A walk through successive replacements in a minibinder against a MarR family regulator

The target is a MarR family winged helix-turn-helix transcriptional regulator from Ruegeria, and the sequence used may be one domain of it. Proteins of this family are bacterial regulators that bind DNA.

Target sequence: MTPTKEETDLWIALNLSHRRVHREMEHALASAGLPPLKWYDVLWAIEMAGAGGVRASKLKDWLLFEQSSLSRVLRSLIERGLVSESVCDVDKRAKTLKVTTEGAELRLKMWRIYGEQIHLHMKKVTDIESSGALLHALRSLLTQDEPIIRGSEK

The binder is a minibinder of 90 residues, a short N-terminal loop followed by helices.

Starting binder sequence: RRFLGGGSSFMLARLSTREGLKEFLEMKKEHYLEDLTPESKKAAKAEYDKLADELVKEAKGLNFDELQAAMADFVRKVDALVERAKRAEQ

In silico complex, binder last:
Amino acid sequence: MTPTKEETDLWIALNLSHRRVHREMEHALASAGLPPLKWYDVLWAIEMAGAGGVRASKLKDWLLFEQSSLSRVLRSLIERGLVSESVCDVDKRAKTLKVTTEGAELRLKMWRIYGEQIHLHMKKVTDIESSGALLHALRSLLTQDEPIIRGSEK
Amino acid sequence: RRFLGGGSSFMLARLSTREGLKEFLEMKKEHYLEDLTPESKKAAKAEYDKLADELVKEAKGLNFDELQAAMADFVRKVDALVERAKRAEQ
Repeated sequence: MTPTKEETDLWIALNLSHRRVHREMEHALASAGLPPLKWYDVLWAIEMAGAGGVRASKLKDWLLFEQSSLSRVLRSLIERGLVSESVCDVDKRAKTLKVTTEGAELRLKMWRIYGEQIHLHMKKVTDIESSGALLHALRSLLTQDEPIIRGSEK
Repeated sequence: RRFLGGGSSFMLARLSTREGLKEFLEMKKEHYLEDLTPESKKAAKAEYDKLADELVKEAKGLNFDELQAAMADFVRKVDALVERAKRAEQ
């Protein structure tokens, strides 16, 4: 079966628009001296673990990151004092992660730019009368067999 | 696609729907309550479920700034719940 021209055009437009917007978000963060967007998600997930913190193995399940990518980001966050790491008294190999005050402040600073970029790029899409139908169609790609985002709204 | 290899928007995607938020809060329940005794967990689960249901209802119609604030408030309430339960065990 060969995809139709419309199917291939949609696939290409989706990929190129995402890559362009993502690249511009990364550039906006970098221009402000802020780290890559991957750090935002990791910081926020640890922050949402509460006062007790979270083990790295649980964090992987929550974020569904590739293991090697998560480990690299965590190492960078710990090195920069944005995430603290402590050893469990019962299991010395177990390490609990908590966001530091500096890490939480950095995440909020990143959100101001990240949120502005979402608005900047998505407003032109939401100004189009059919954007609700587009949103629905894009959400249909997230149903079935998707591990974490299984409950796309109907 | 299913996992955000680029990583940058996964938390936003996960929390952008009612079902995604409910699944996230259910997954986190065991994490938050794991240090409590079985007796304490029973009452704590009921209170957690009430807080989670309230958050899910509140989240409808929130923009993302408001959602982040609501999530932070939820975490503070759950931390307080767990702390009260731990003190009652002593």

The site on the target is mostly helical and rich in aromatic and greasy side chains: Y40, W44, W62, W111 and Y114, with L37, L63, A45 and M48 among them. Charged groups such as D41, E47, K58 and R107 sit in the same area, and a loop from G50 to V54 offers exposed backbone. The starting binder met this surface with its N-terminal loop and helices 1, 2 and 4. Everything below, structures and changes in binding alike, was computed, and nothing was measured.

Each mutant was compared with the reference, meaning the best design so far. At the outset, that was the starting binder.

The mutant E23->L, V75->Y changed helix 2 and helix 4 of the binder. E23 had no steady contact with the target, while V75 packed against the target's M48. Flag on this pair: possible affinity loss, and a large one by prediction. The reference stayed as it was. The model gave no reliable placement for the mutant, so its contacts cannot be read. Tyrosine is much larger than valine and may not have fitted beside M48, but E23->L was not separated from it.

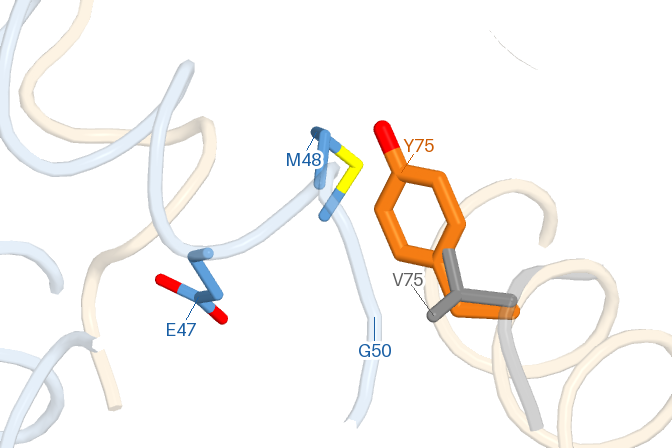
Close-up of V75->Y, with the variant laid onto the earlier design's pose: old side chain gray, new one orange, and target residues E47, M48 and G50 blue. Only one of the repeated predictions is pictured each time, with dashes for its possible hydrogen bonds; the discussion ignores those that don't recur across predictions.

The mutant Q68->N, D79->N changed two polar residues on helix 4. Q68 hydrogen-bonded to the target's Y40 and R107 and lay against W44 and W111. D79 sat by G50 and A51, with its side chain hydrogen-bonded to the backbone of A51. Together, the replacements seemed to diminish predicted affinity, by a large margin, and the reference was kept. Again the modelled pose could not be trusted. Asparagine is shorter than glutamine and, unlike aspartate, carries no charge, so either change could have cost contacts; the pair does not say which mattered.

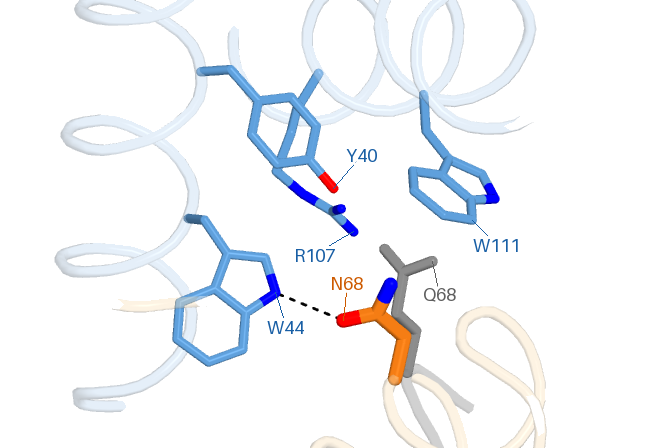
Close-up of Q68->N, with target residues Y40, W44, R107 and W111.

The mutant R2->A, R14->V took an arginine from the loop and another from helix 1. R2 rested on the target's P147, and R14 had no steady contact. Predicted affinity after this pair stood about level with that of the reference, which was retained. Neither new side chain held a steady contact, and the binder shifted, with L15 leaving W44 and Q68 leaving W111. One inference is that the R2 contact was worth little, though the shift blurs the comparison.

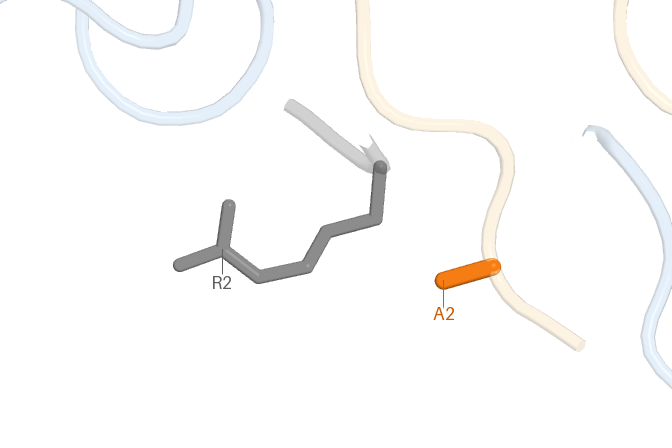
Close-up of R2->A, with the old binder laid onto the new pose and no target residue close enough to be drawn.

The mutant R14->M, F64->L paired helix 1 with helix 4. R14 still had no steady contact in the reference, and F64 packed against the target's W111. In our computational screen, the pair was predicted to leave binding about unchanged, so the reference stood. L64 kept the packing on W111, and M14 made only a light contact with W44. Leucine is greasy like phenylalanine, which may be why the swap was tolerated.

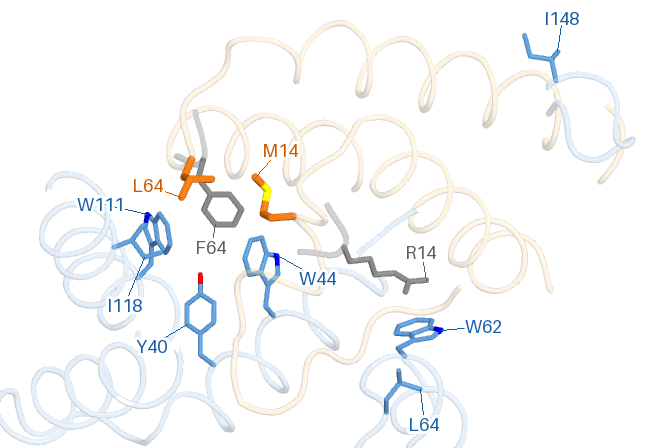
Close-up of F64->L and R14->M, with target residues Y40, W44, W62, L64, W111, I118 and I148.

The mutant R14->Q, V75->I returned to two positions already seen. R14 lacked a steady contact, and V75 packed on the target's M48 from helix 4. Flag on this pair: possible no-op for affinity, as predicted. The reference did not change. I75 still packed on M48, while Q14 found no steady partner. Isoleucine is only slightly larger than valine and just as greasy, which probably explains the even result.

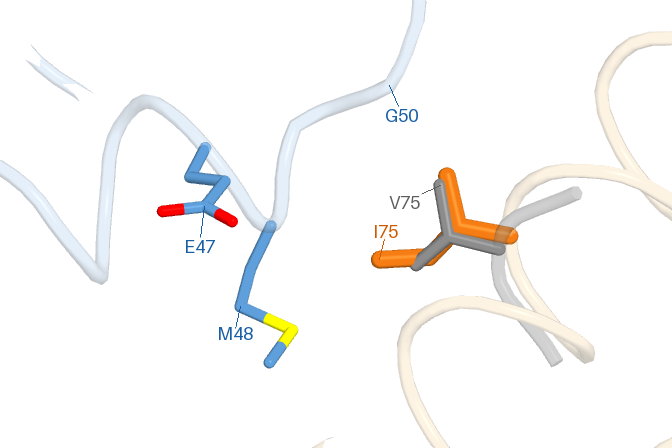
Close-up of V75->I, with target residues E47, M48 and G50.

The mutant S8->P, L67->A changed the loop and helix 4. S8 packed on the target's L37, and L67 had no steady contact with the target. Together, the replacements seemed to enhance predicted affinity, a plain gain, and this mutant became the new reference. Yet P8 made only a slight contact with Y114, A67 made no steady one, and the binder shifted. The contacts do not explain the gain. Proline is stiffer than serine and may have steadied the loop, but neither replacement was tested alone.

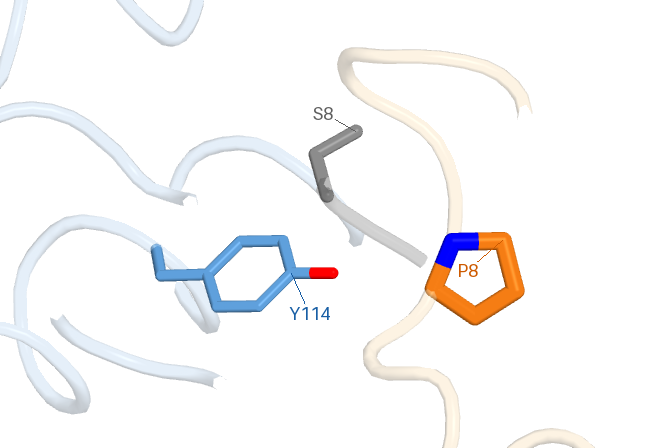
Close-up of S8->P, with the old binder laid onto the new pose and target residue Y114.

The mutant F64->M, A72->T placed two replacements on helix 4. F64 packed on the target's W111, and A72 brushed M48. Predicted affinity after this pair stood above that of the reference, again plainly, so both replacements were carried forward. M64 kept the packing on W111, and T72 lightly touched E47 as well as M48. Methionine is greasy and flexible, which may suit the broad face of a tryptophan, but the gain cannot be assigned to either replacement.

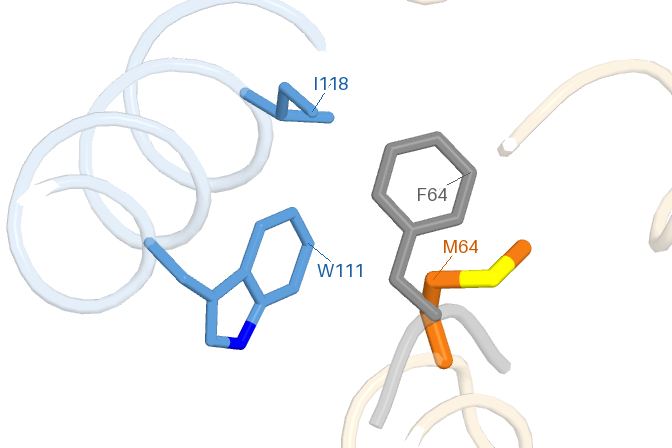
Close-up of F64->M, with target residues W111 and I118.

The mutant H31->W was a single replacement on helix 2. The H31 side chain hydrogen-bonded to the backbone of the target's A49 and packed on A49, V54 and W62. In our computational screen, H31->W was predicted to weaken binding, and the reference was kept. W31 packed on V54, K58 and W62 but lost both the hydrogen bond and the packing at A49; elsewhere, S9 came away from Y114. The larger, greasier ring probably did not make up for the lost polar contact.

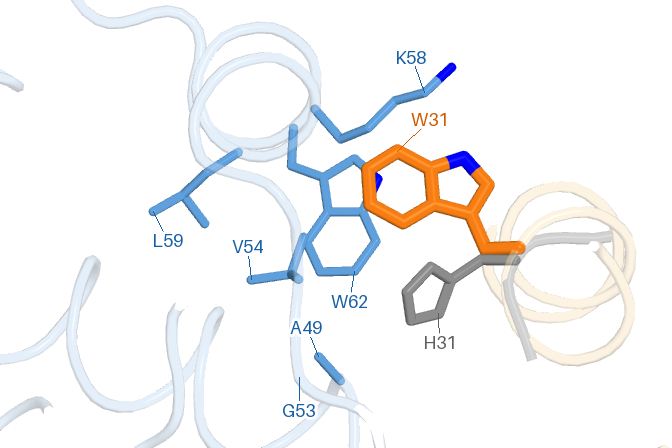
Close-up of H31->W, with target residues A49, G53, V54, K58, L59 and W62.

The mutant F10->G, V75->T trimmed helix 1 and helix 4. F10 packed on the target's W62, L63 and L64, and V75 on M48. Flag on this pair: possible affinity loss, plain in the prediction. The reference remained. G10 only grazed D41, and T75 lightly touched E47, M48 and G50. M11 gained packing on D41, while S9 lost Y114. Glycine has no side chain to fill the space left by phenylalanine, a likely part of the loss, though V75->T may have added to it.

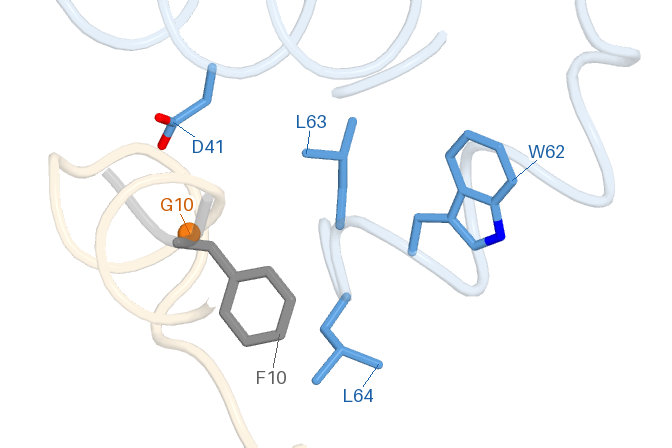
Close-up of F10->G, with target residues D41, W62, L63 and L64.

The mutant K28->L stood alone on helix 2. The K28 side chain hydrogen-bonded to the backbone of the target's M48 and packed on W62. K28->L seemed to enhance predicted affinity, a plain gain, and it became part of the reference. L28 kept the packing on W62 without the hydrogen bond. F10 now packed on D41, W44 and A45, while S9 lost Y114 and L12 lost W44. A greasy side chain probably suits W62 better than a charged one.

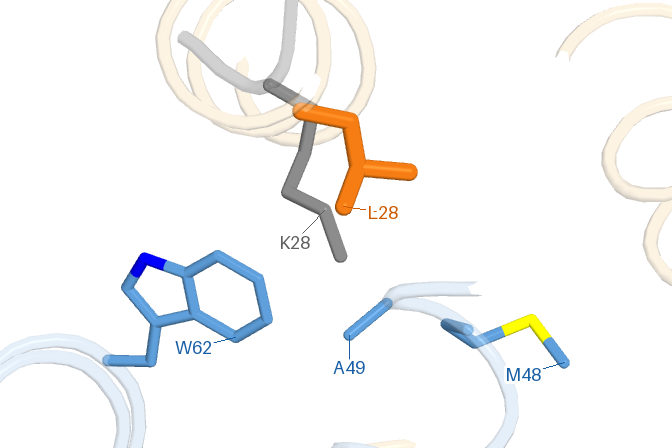
Close-up of K28->L, with target residues M48, A49 and W62.

The mutant L4->I made a small change in the loop, where L4 packed on the target's Q144. Predicted affinity after L4->I stood about level with that of the reference, which was retained. I4 held no steady contact, and Q68 lost its hydrogen bond to Y40. The two leucine isomers are equally greasy, and the contact at Q144 seems to have counted for little.

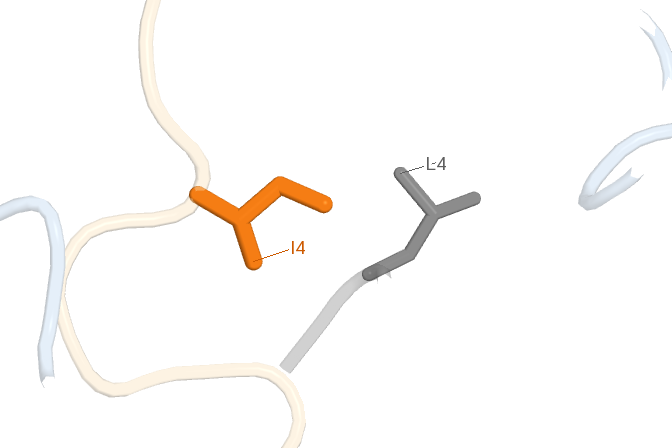
Close-up of L4->I, with the old binder laid onto the new pose and no target residue close enough to be drawn.

The mutant P8->H revisited the loop. P8 packed on the target's L37, and its backbone hydrogen-bonded to Y114. In our computational screen, P8->H was predicted to leave binding about unchanged, so P8 stayed in the reference. H8 packed on H22 as well as L37, and its backbone hydrogen-bonded to D41 as well as Y114. The contacts do not explain why these additions brought no predicted gain.

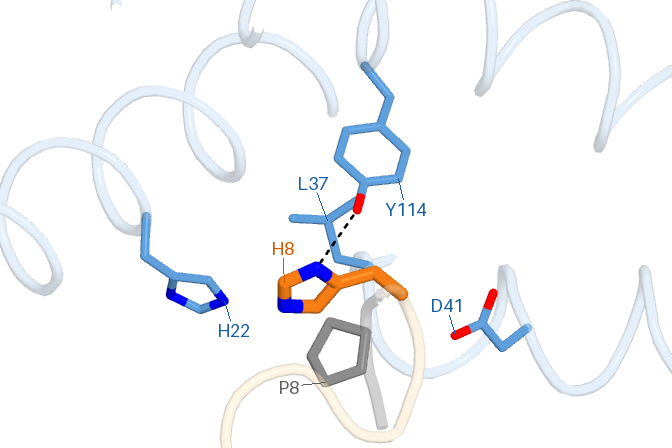
Close-up of P8->H, with target residues H22, L37, D41 and Y114.

The mutant R2->N, Y32->T joined the loop to helix 2. R2 no longer had a steady contact in this reference. The Y32 side chain hydrogen-bonded to the backbone of the target's M48, A49 and G50 and packed on A49 and G50. Flag on this pair: possible affinity loss, a plain one by prediction. The reference was unchanged. T32 only skimmed A49, and N2 touched nothing steadily. The binder shifted: F10 left D41, W44 and A45, while M11 gained D41 and A45, and the R14 side chain hydrogen-bonded to the backbone of W62. Threonine is much smaller than tyrosine and probably could not replace its contacts, though R2->N was not separated.

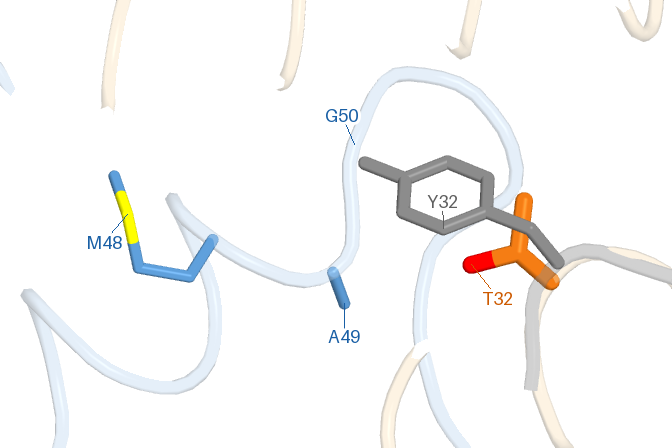
Close-up of Y32->T, with target residues M48, A49 and G50.

The mutant R2->K made a single change in the loop, at a residue without a steady target contact. R2->K seemed to leave predicted affinity about intact, and the reference was kept. K2 also made no steady contact. Both side chains are positively charged, so little was altered.

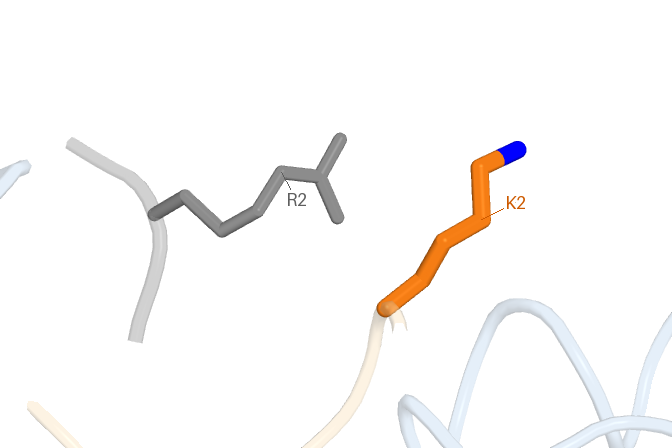
Close-up of R2->K, with the old binder laid onto the new pose and no target residue close enough to be drawn.

The mutant F3->Y changed the neighboring loop residue. F3 had packed on the target's L64 in the starting design but held no steady contact in this reference. Predicted affinity after F3->Y stood about level with that of the reference, which did not change. Y3 found no steady contact either. The replacement keeps the aromatic ring and adds a hydroxyl, which apparently had nothing to gain here.

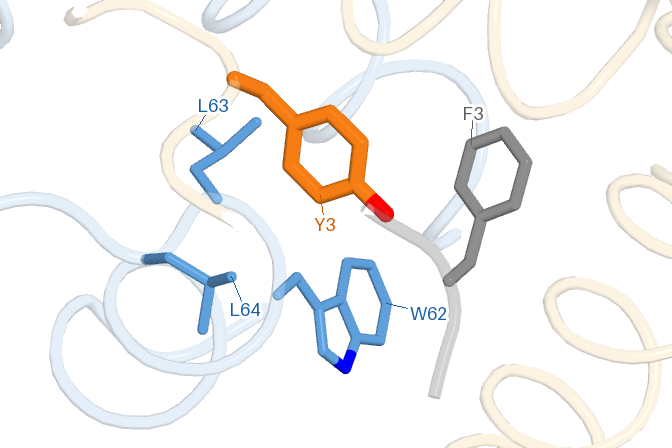
Close-up of F3->Y, with the old binder laid onto the new pose and target residues W62, L63 and L64.

The mutant R1->Y changed the first residue of the binder, which had no steady contact with the target. In our computational screen, R1->Y was predicted to leave binding about unchanged, and the reference stayed in place. Y1 made no steady contact. Even exchanging a charge for an aromatic ring probably matters little where the chain end does not hold the target.

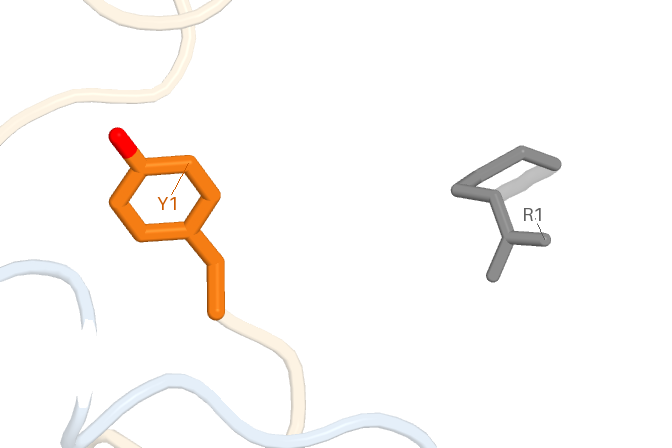
Close-up of R1->Y, with the old binder laid onto the new pose and no target residue close enough to be drawn.

The mutant K22->R, Y32->H worked within helix 2. K22 had no steady contact, while the Y32 side chain hydrogen-bonded to the backbone of the target's M48, A49 and G50 and packed on A49 and G50. Flag on this pair: possible no-op for affinity, by prediction. The reference was retained. H32 kept the hydrogen bond to M48 and the packing on A49; R22 made no steady contact. F3 gained L64, L28 gained M48, and H31 gained a hydrogen bond to K58. Histidine is also a polar ring, which may be why it served nearly as well.

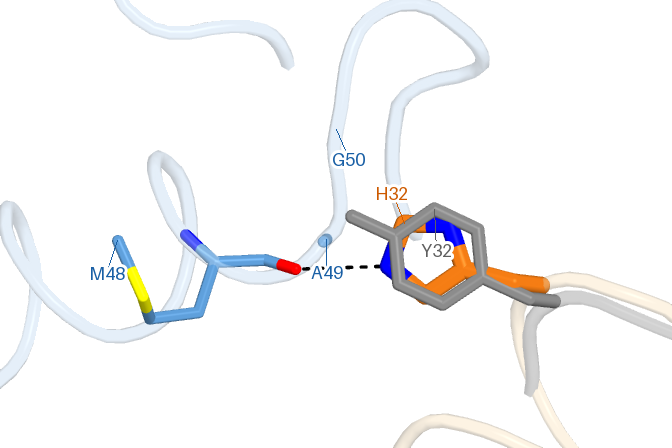
Close-up of Y32->H, with target residues M48, A49 and G50.

The mutant H31->Y, M71->Y placed a tyrosine on each of helices 2 and 4. The H31 side chain hydrogen-bonded to the backbone of the target's A49 and G53 and packed on A49, V54, K58 and W62; M71 packed on M48. Together, the replacements seemed to diminish predicted affinity, by a large margin, and the reference held. No dependable pose came from the model, so the new contacts are unknown. Tyrosine is bulkier than histidine and stiffer than methionine, so either site may have been strained.

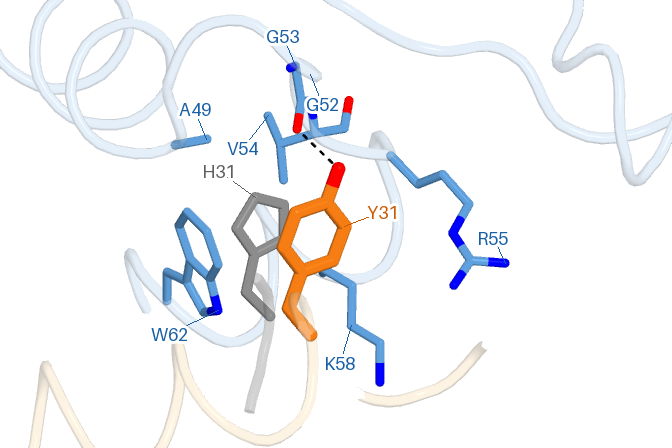
Close-up of H31->Y, with target residues A49, G52, G53, V54, R55, K58 and W62.

The best design overall was therefore the K28->L mutant, which carries S8->P, L67->A, F64->M, A72->T and K28->L together. Its predicted binding was far better than that of the starting binder, and its modelled interface was confident.

Final binder sequence: RRFLGGGPSFMLARLSTREGLKEFLEMLKEHYLEDLTPESKKAAKAEYDKLADELVKEAKGLNMDEAQAAMTDFVRKVDALVERAKRAEQ

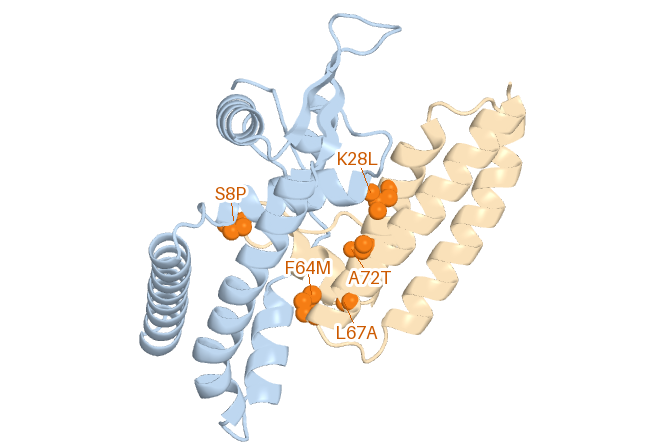
The whole final complex, with the target in pale blue, the binder in pale orange, and the side chains that differ from the start as orange spheres.

What does this target want from a binder? The predictions favor greasy side chains against its aromatic and hydrophobic patches. The clearest case is position 28 of the binder, where leucine alone was favored over lysine beside W62. Position 64 faces W111 and accepted phenylalanine, leucine and methionine; methionine came with a gain, but alongside A72->T. Position 75 wants a compact, greasy residue beside M48: valine and isoleucine served alike, while threonine and tyrosine appeared only in losing pairs. Phenylalanine at position 10 is worth keeping, since glycine was part of a losing pair.

The exposed backbone from M48 to G53 wants polar side chains of the right size. At position 31, histidine is favored: tryptophan alone was predicted to weaken binding, and tyrosine appeared in a pair with a large predicted loss. At position 32, tyrosine or histidine can hydrogen-bond there, whereas threonine, tested with R2->N, went with a loss. Q68 and D79 are best left alone, because changing both to asparagine brought a large predicted loss, though which one mattered is unresolved. The salt bridge from E34 to K58 and the hydrogen bond from D65 to W111 were never tested.

The loop is more forgiving. Single replacements at positions 1 to 4 changed little, and proline and histidine at position 8 were predicted to be about equal. The predictions therefore favor spending effort on helices 2 and 4 and on F10, and avoiding oversized rings at position 31, lost side chains at position 10, and the loss of polar groups that reach the target's backbone.